User: The target is the XRE family transcriptional regulator from Comamonas terrigena: MAAVPKVKPNPEVVLSKATLNAAMQLGLNNAELAKVLGISEPSISRIASGSRHIDPHSREGQTALILVRIFRALDLLVGGDSSARNAWMTSHNKVIASVPKAAIQTVPGLVHTIDYLDGMKGAA

The starting nanobody, numbered sequentially along its chain, is: EVQLQASGGGLVQPGGSLRLSCAASGISVSRLIVSWYRQAPGKQREVVATIFNNGRTFYQDSVEGRFTISRDMAKNTVYLQMNSLKPEDTAVYFCNALIMSDVDVEYWGQGTQVTVSS

Predicted complex (target, then binder):
């Protein structure tokens, strides 16, 4: 019986990949993701190539965690339906008072969006 | 259980080519973010290429245009085609997978040695 060597997950690497996945699944381009995280587009490119990672303890890391939570909450609500997810992200939402894709590009809108989605899970 | 098996390494001359394989079992590769990493002696492990579950790919600047990451759903395998190999590509290569569903679960394959030398 051979024990499998375990390399502990690197939180920065995992967060970086999860953030890129969330952005892609939510339909964000690099410019939009840069606005969400409050960093430059060249920084997004370096994160995508793996030459830079998102520190979970940084301001952009805290924002990235919220974005990942938004994706996971929305994906749960739509049952993994990418068409429904895209429609939700691009349609005007009365409670958010905006299009969610645009709303999340500011800190107040990002927080409002995750709060809305968390409330929807409780109402379901 | 999810397992990754990396293979395809070897010794090659500069300018040569190799194809690395990462065979997955226990889960469809369509549900994974799969990355190839490399680690040269005395250096930190670094990512060279990633393919996301939607098929989009990303590359480290130093390998872009020379390396291609791809997948074959029928064989449940991710490939790294490495062309125009250089001595600085010499490293142990590892495949890595992250499941995209619920928890941050990371899996590593065993390393395969790539040596580029004249």

Expert: All structures and binding effects discussed here are inferred by computation, not measured.

User: What does leucine in place of the binder's Met100 do?

Expert: The modelled interaction gets much stronger. In CDR3, methionine only grazes the target's Asn21, whereas leucine rests against both Ala18 and Asn21, probably because its branched shape suits that helical surface. Binder Phe52 also gains contact with target Lys17, and binder Glu106 with target Pro9, although binder Asn53 loses its hydrogen bond to target Gln25. This variant becomes the running best.

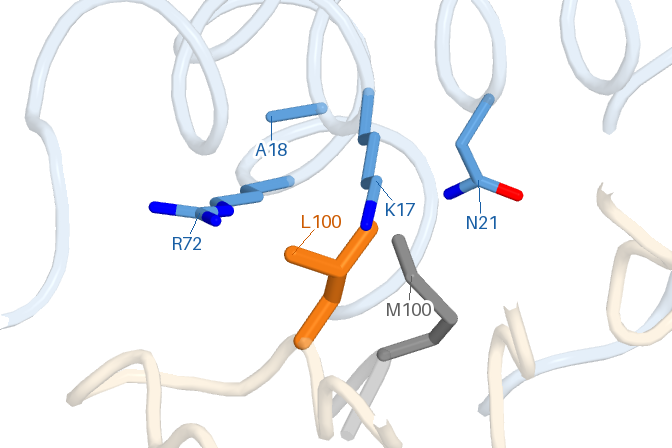
Leucine (orange) in place of Met100 (gray), with target Lys17, Ala18, Asn21 and Arg72 in blue. Throughout, dashed lines are the polar contacts of just the one model drawn; the text counts only contacts that most of the models share.

User: What about asparagine in place of Leu98, with glutamate in place of Asp104?

Expert: The modelled interaction weakens sharply. Leu98 lies against the target's Val14 and Lys17, while asparagine offers only a hydrogen bond to Lys17. Glutamate loses aspartate's salt bridge to target Arg72 and most of its contact with Val14. The pose shifts, and binder Leu100 leaves target Ala18. Lost nonpolar contact may outweigh the new hydrogen bonds, but the two CDR3 mutations cannot be judged separately.

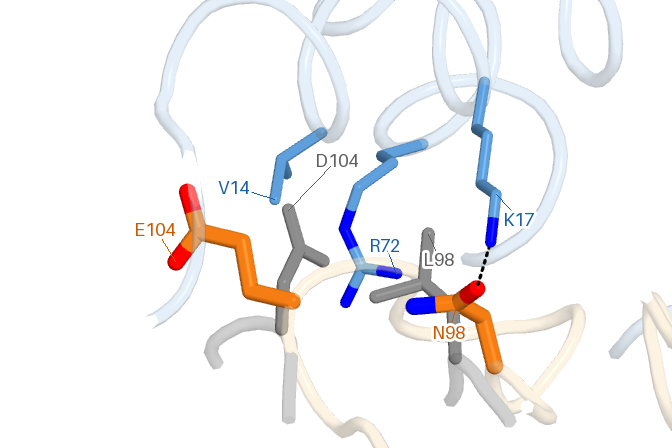
Asparagine at 98 and glutamate at 104, with target Val14, Lys17 and Arg72.

User: And leucine in place of Ile99, with proline in place of Asp104?

Expert: Together they strengthen the modelled interaction, and both carry forward. Neither residue at 99 holds a steady target contact. Proline keeps the contact with the target's Val14 but gives up the Arg72 salt bridge, so that bridge appears dispensable. Proline may stiffen CDR3 usefully, though either mutation could be responsible.

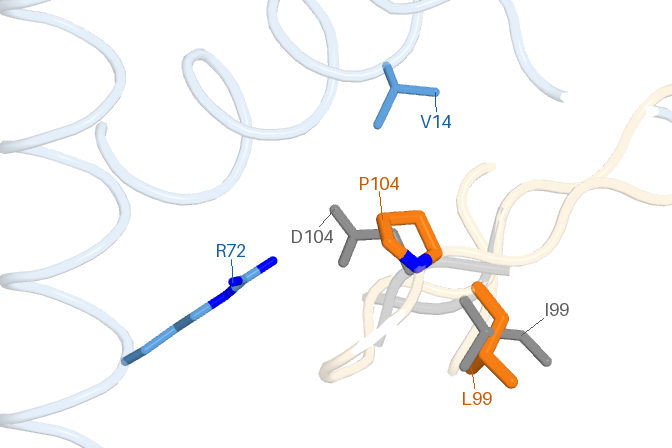
Leucine at 99 and proline at 104, with target Val14 and Arg72.

User: How about isoleucine in place of Phe52, with phenylalanine in place of Arg56?

Expert: The modelled interaction is far weaker, and the binder can no longer be placed reliably. In CDR2, Phe52 spans the target's Lys17, Leu20, Asn21 and Met24, and Arg56 leans on Met24. Isoleucine plausibly cannot cover what the flat ring does, but the change at 56 may contribute too.

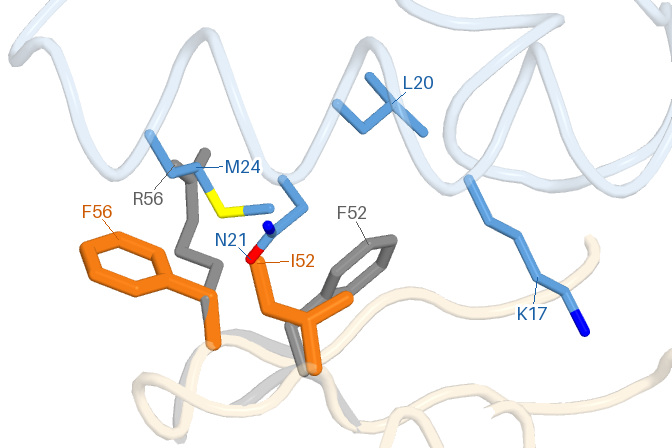
Isoleucine at 52 and phenylalanine at 56, overlaid on the earlier pose with target Lys17, Leu20, Asn21 and Met24.

User: What happens with tyrosine in place of Asn54 and isoleucine in place of Tyr59?

Expert: This pair weakens the modelled interaction. Asn54 only brushes the target's Met24, whereas tyrosine lies against target Gln25 and hydrogen-bonds to it. Position 59 skims target Ser49 either way. The contacts do not explain the loss.

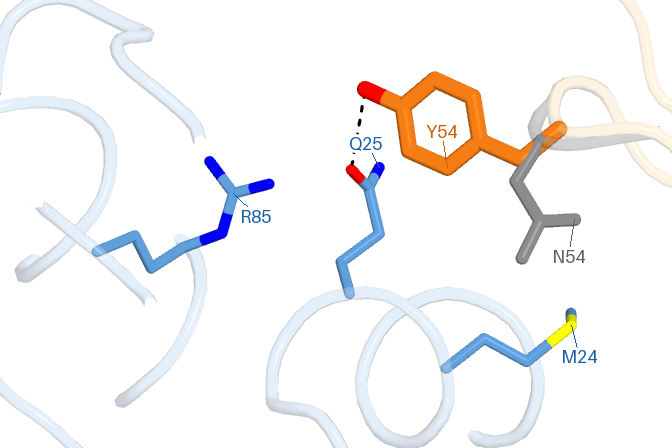
Tyrosine at 54, with target Met24, Gln25 and Arg85.

User: And valine in place of Ile33?

Expert: The modelled interaction gets much weaker. This CDR1 isoleucine presses against the target's Lys17, which valine, one carbon smaller, hardly reaches. A close fit against the lysine seems important.

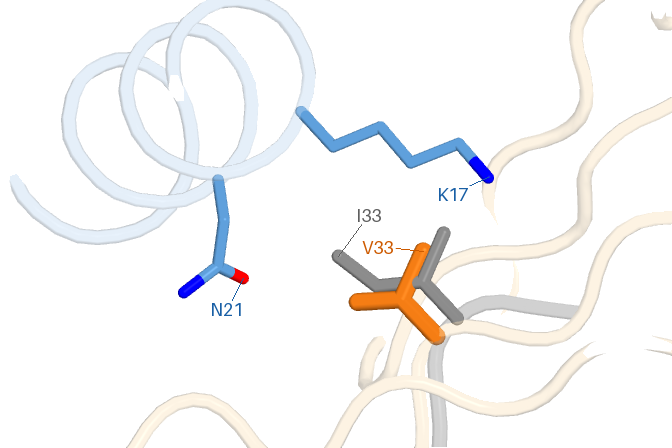
Valine at 33, with target Lys17 and Asn21.

User: What does alanine in place of Thr57 do?

Expert: It makes the modelled interaction stronger and joins the running best. Neither residue at this CDR2 position has a lasting target contact, and the backbone of binder Ser101 loses a hydrogen bond to target Arg72. The contacts leave the gain unexplained, though an effect on loop shape is possible.

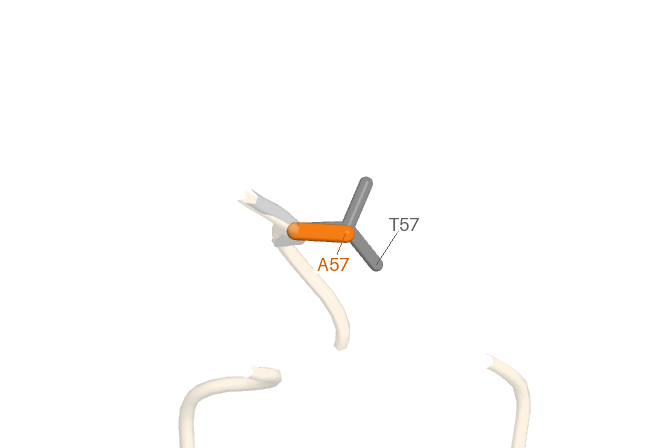
Alanine at 57, with no target residue close enough to draw.

User: What about aspartate in place of Leu100, with glutamine in place of Val105?

Expert: The modelled interaction gets weaker. Aspartate still touches the target's Ala18, trades leucine's packing on Asn21 for a hydrogen bond, and forms a salt bridge with Arg72. Position 105 has no steady target contact either way. Burying a charge may cost more than these bonds return, although glutamine could share the blame.

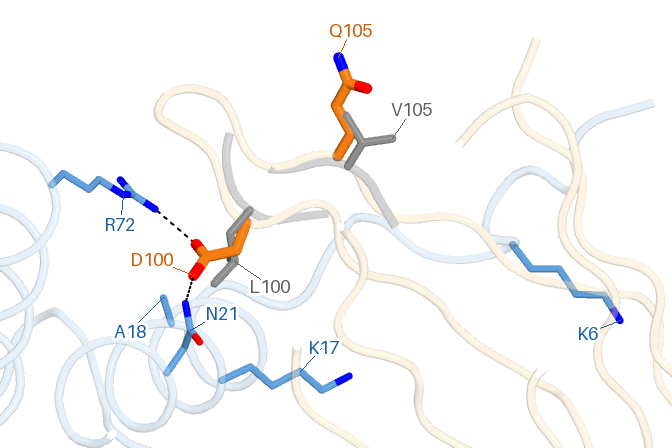
Aspartate at 100 and glutamine at 105, with target Lys6, Lys17, Ala18, Asn21 and Arg72.

User: And serine in place of Asn53?

Expert: The modelled interaction stays about level, so Asn53 remains. Asparagine grazes the target's Asn21, and serine grazes Asn21 and Gln25. Binder Ser101 regains its backbone bond to target Arg72 without evident benefit.

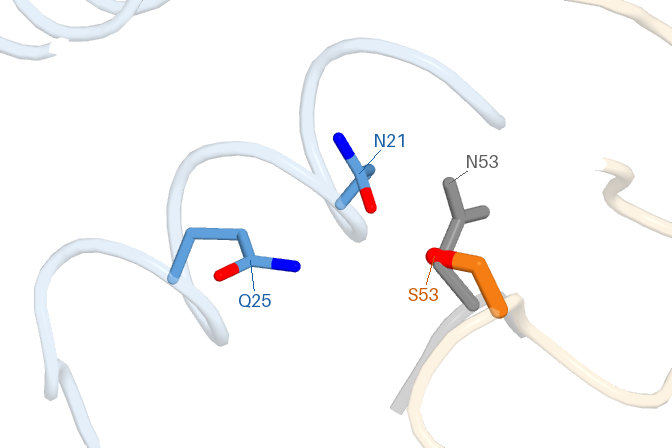
Serine at 53, with target Asn21 and Gln25.

User: How does methionine in place of Val34 fare?

Expert: The modelled interaction is essentially unchanged, and valine stays. Neither side chain engages the target steadily, probably because this CDR1 position faces the nanobody's core.

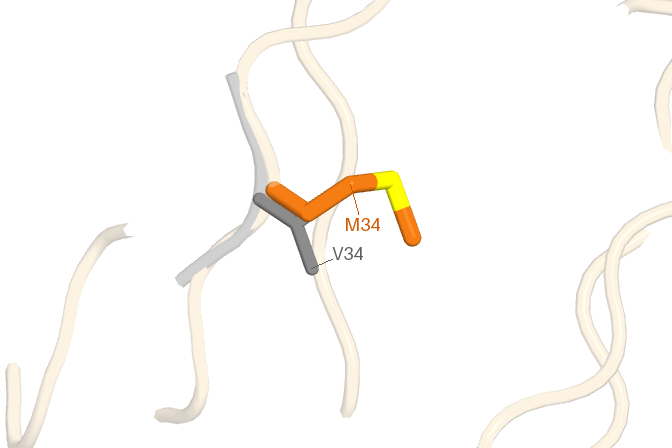
Methionine at 34, with no target residue close enough to draw.

User: What about serine in place of Arg56?

Expert: That weakens the modelled interaction. Arginine's long side chain lies against the target's Met24, which serine scarcely touches. A new salt bridge between binder Asp102 and target Arg72 apparently does not compensate.

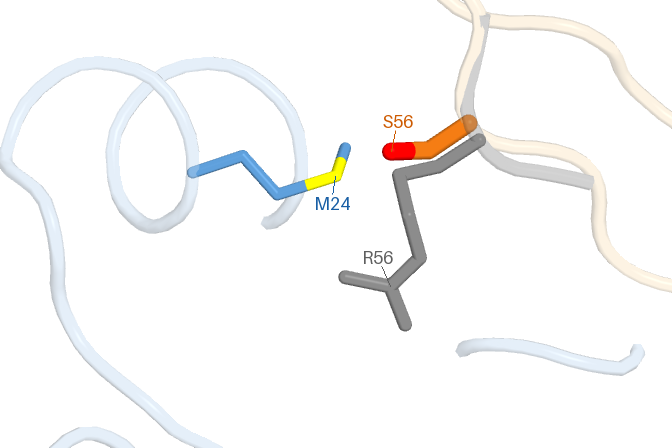
Serine at 56, with target Met24.

User: And lysine in place of Leu100?

Expert: The modelled interaction becomes far weaker, with no dependable pose. Leucine's nonpolar fit against the target's Ala18 and Asn21 gives way to a positive charge, which nearby target Lys17 and Arg72 may repel.

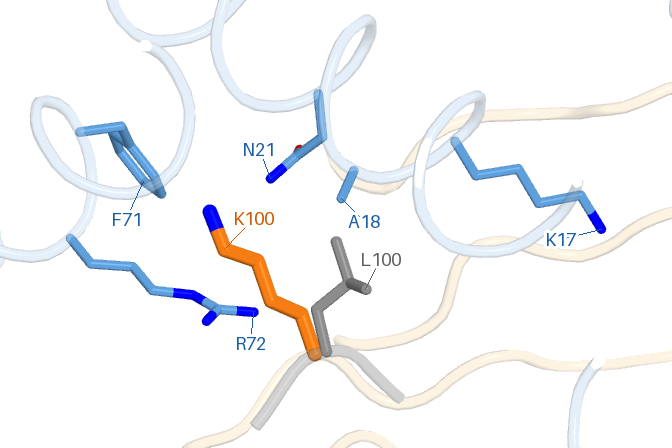
Lysine at 100, overlaid on the earlier pose with target Lys17, Ala18, Asn21, Phe71 and Arg72.

User: What about threonine in place of Ser28, with methionine in place of Val34?

Expert: The modelled interaction holds roughly steady, and neither mutation is kept. Both CDR1 positions lack consistent target contacts before and after.

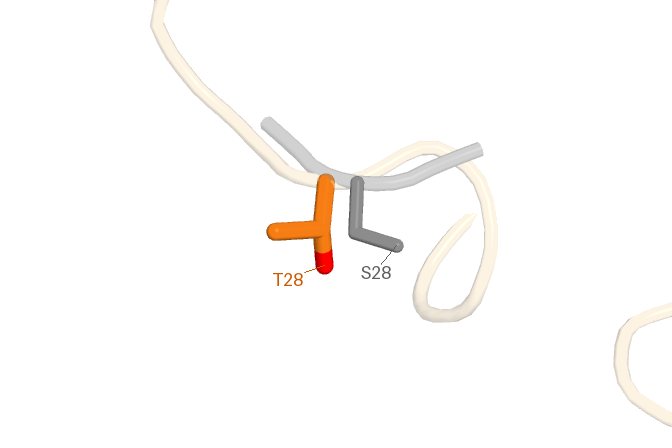
Threonine at 28, with no target residue close enough to draw.

User: And proline in place of Ser35?

Expert: A much weaker modelled interaction results, and the binder's placement becomes uncertain. Ser35 hydrogen-bonds to the target's Lys17. Proline has no hydroxyl for that bond and may also distort the binder's strand.

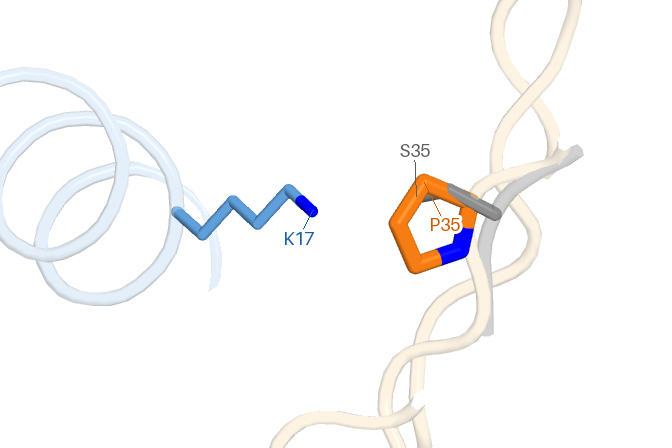
Proline at 35, overlaid on the earlier pose with target Lys17.

User: What does tyrosine in place of Ile33 do?

Expert: It greatly weakens the modelled interaction, leaving no trustworthy pose. The ring is probably too bulky for isoleucine's spot against the target's Lys17. With the valine result, this suggests a narrow size tolerance.

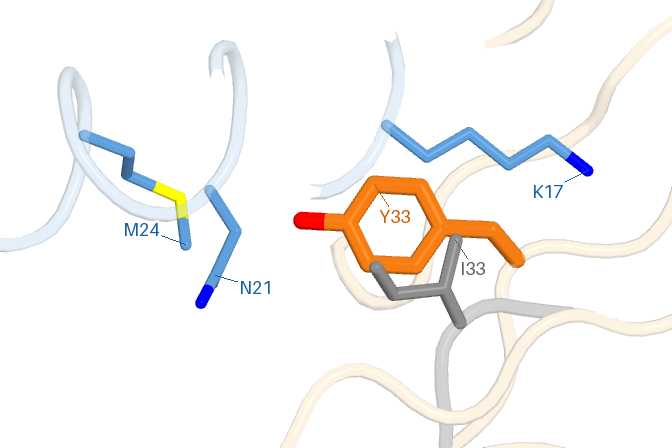
Tyrosine at 33, with target Lys17, Asn21 and Met24.

User: How about proline in place of Val105?

Expert: The modelled interaction gets far weaker, and no convincing pose emerges. Val105 has no steady target contact to lose, so the cause may be a backbone constraint that displaces its CDR3 neighbours.

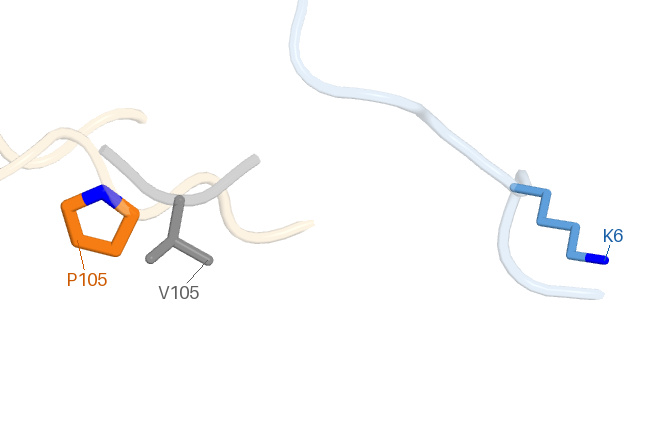
Proline at 105, with target Lys6.

User: And aspartate in place of Phe58?

Expert: The modelled interaction weakens drastically, with no reliable pose. This CDR2 ring covers the target's Met24 and Ala48, a nonpolar patch that a short, charged side chain probably suits poorly.

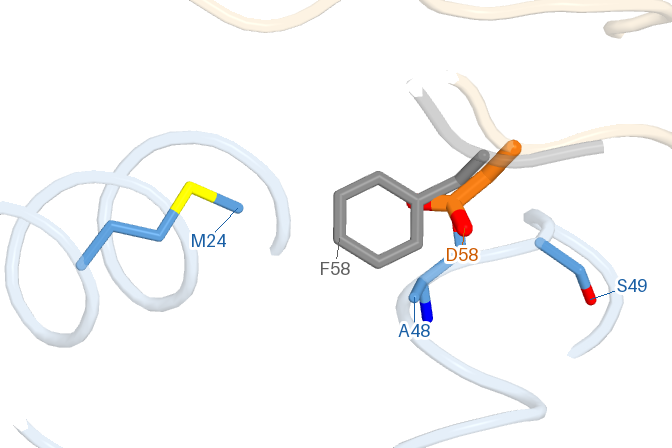
Aspartate at 58, with target Met24, Ala48 and Ser49.

User: What about arginine in place of Phe58?

Expert: Again the modelled interaction is much weaker and the pose uncertain. Neither charge substitutes for phenylalanine, which suggests that the target's Met24 and Ala48 need a hydrophobic partner.

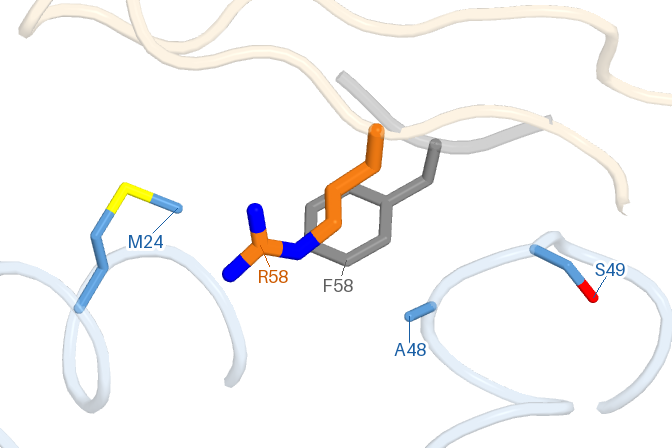
Arginine at 58, with target Met24, Ala48 and Ser49.

User: Which design is best overall?

Expert: The best carries Ala57, Leu99, Leu100 and Pro104. Its modelled interaction is much stronger than the starting design's, and its interface is confidently predicted. Its sequence is: EVQLQASGGGLVQPGGSLRLSCAASGISVSRLIVSWYRQAPGKQREVVATIFNNGRAFYQDSVEGRFTISRDMAKNTVYLQMNSLKPEDTAVYFCNALLLSDVPVEYWGQGTQVTVSS

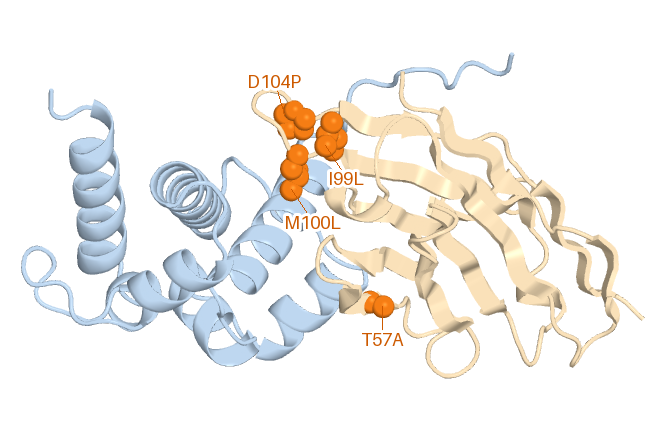
The final complex, with the target pale blue, the binder pale orange and the mutated side chains as orange spheres.

User: What does this target want from a binder?

Expert: The predictions favor close, mostly nonpolar coverage of the target's helix from Val14 to Met24. Its Lys17 is central, taking hydrogen bonds from the binder's Ser35, Tyr37 and Asn96 and packing from Ile33, Phe52 and Leu98. The favored binder has isoleucine at 33, aromatic rings at 52 and 58, arginine's reach at 56, and leucines at 98 and 100, though the evidence for 52 and 98 comes from paired mutations. Around the edges, binder Pro104, Glu106, Trp108 and Val47 meet target Val14, Pro9, Val7 and Gly50, respectively.

The predictions disfavor charges at 58 or 100, a smaller or much bulkier residue at 33, and proline at 35 or 105. Extra polar bonds to the target's Gln25 or Arg72 bring no dependable predicted gain, so preserving the packing comes first.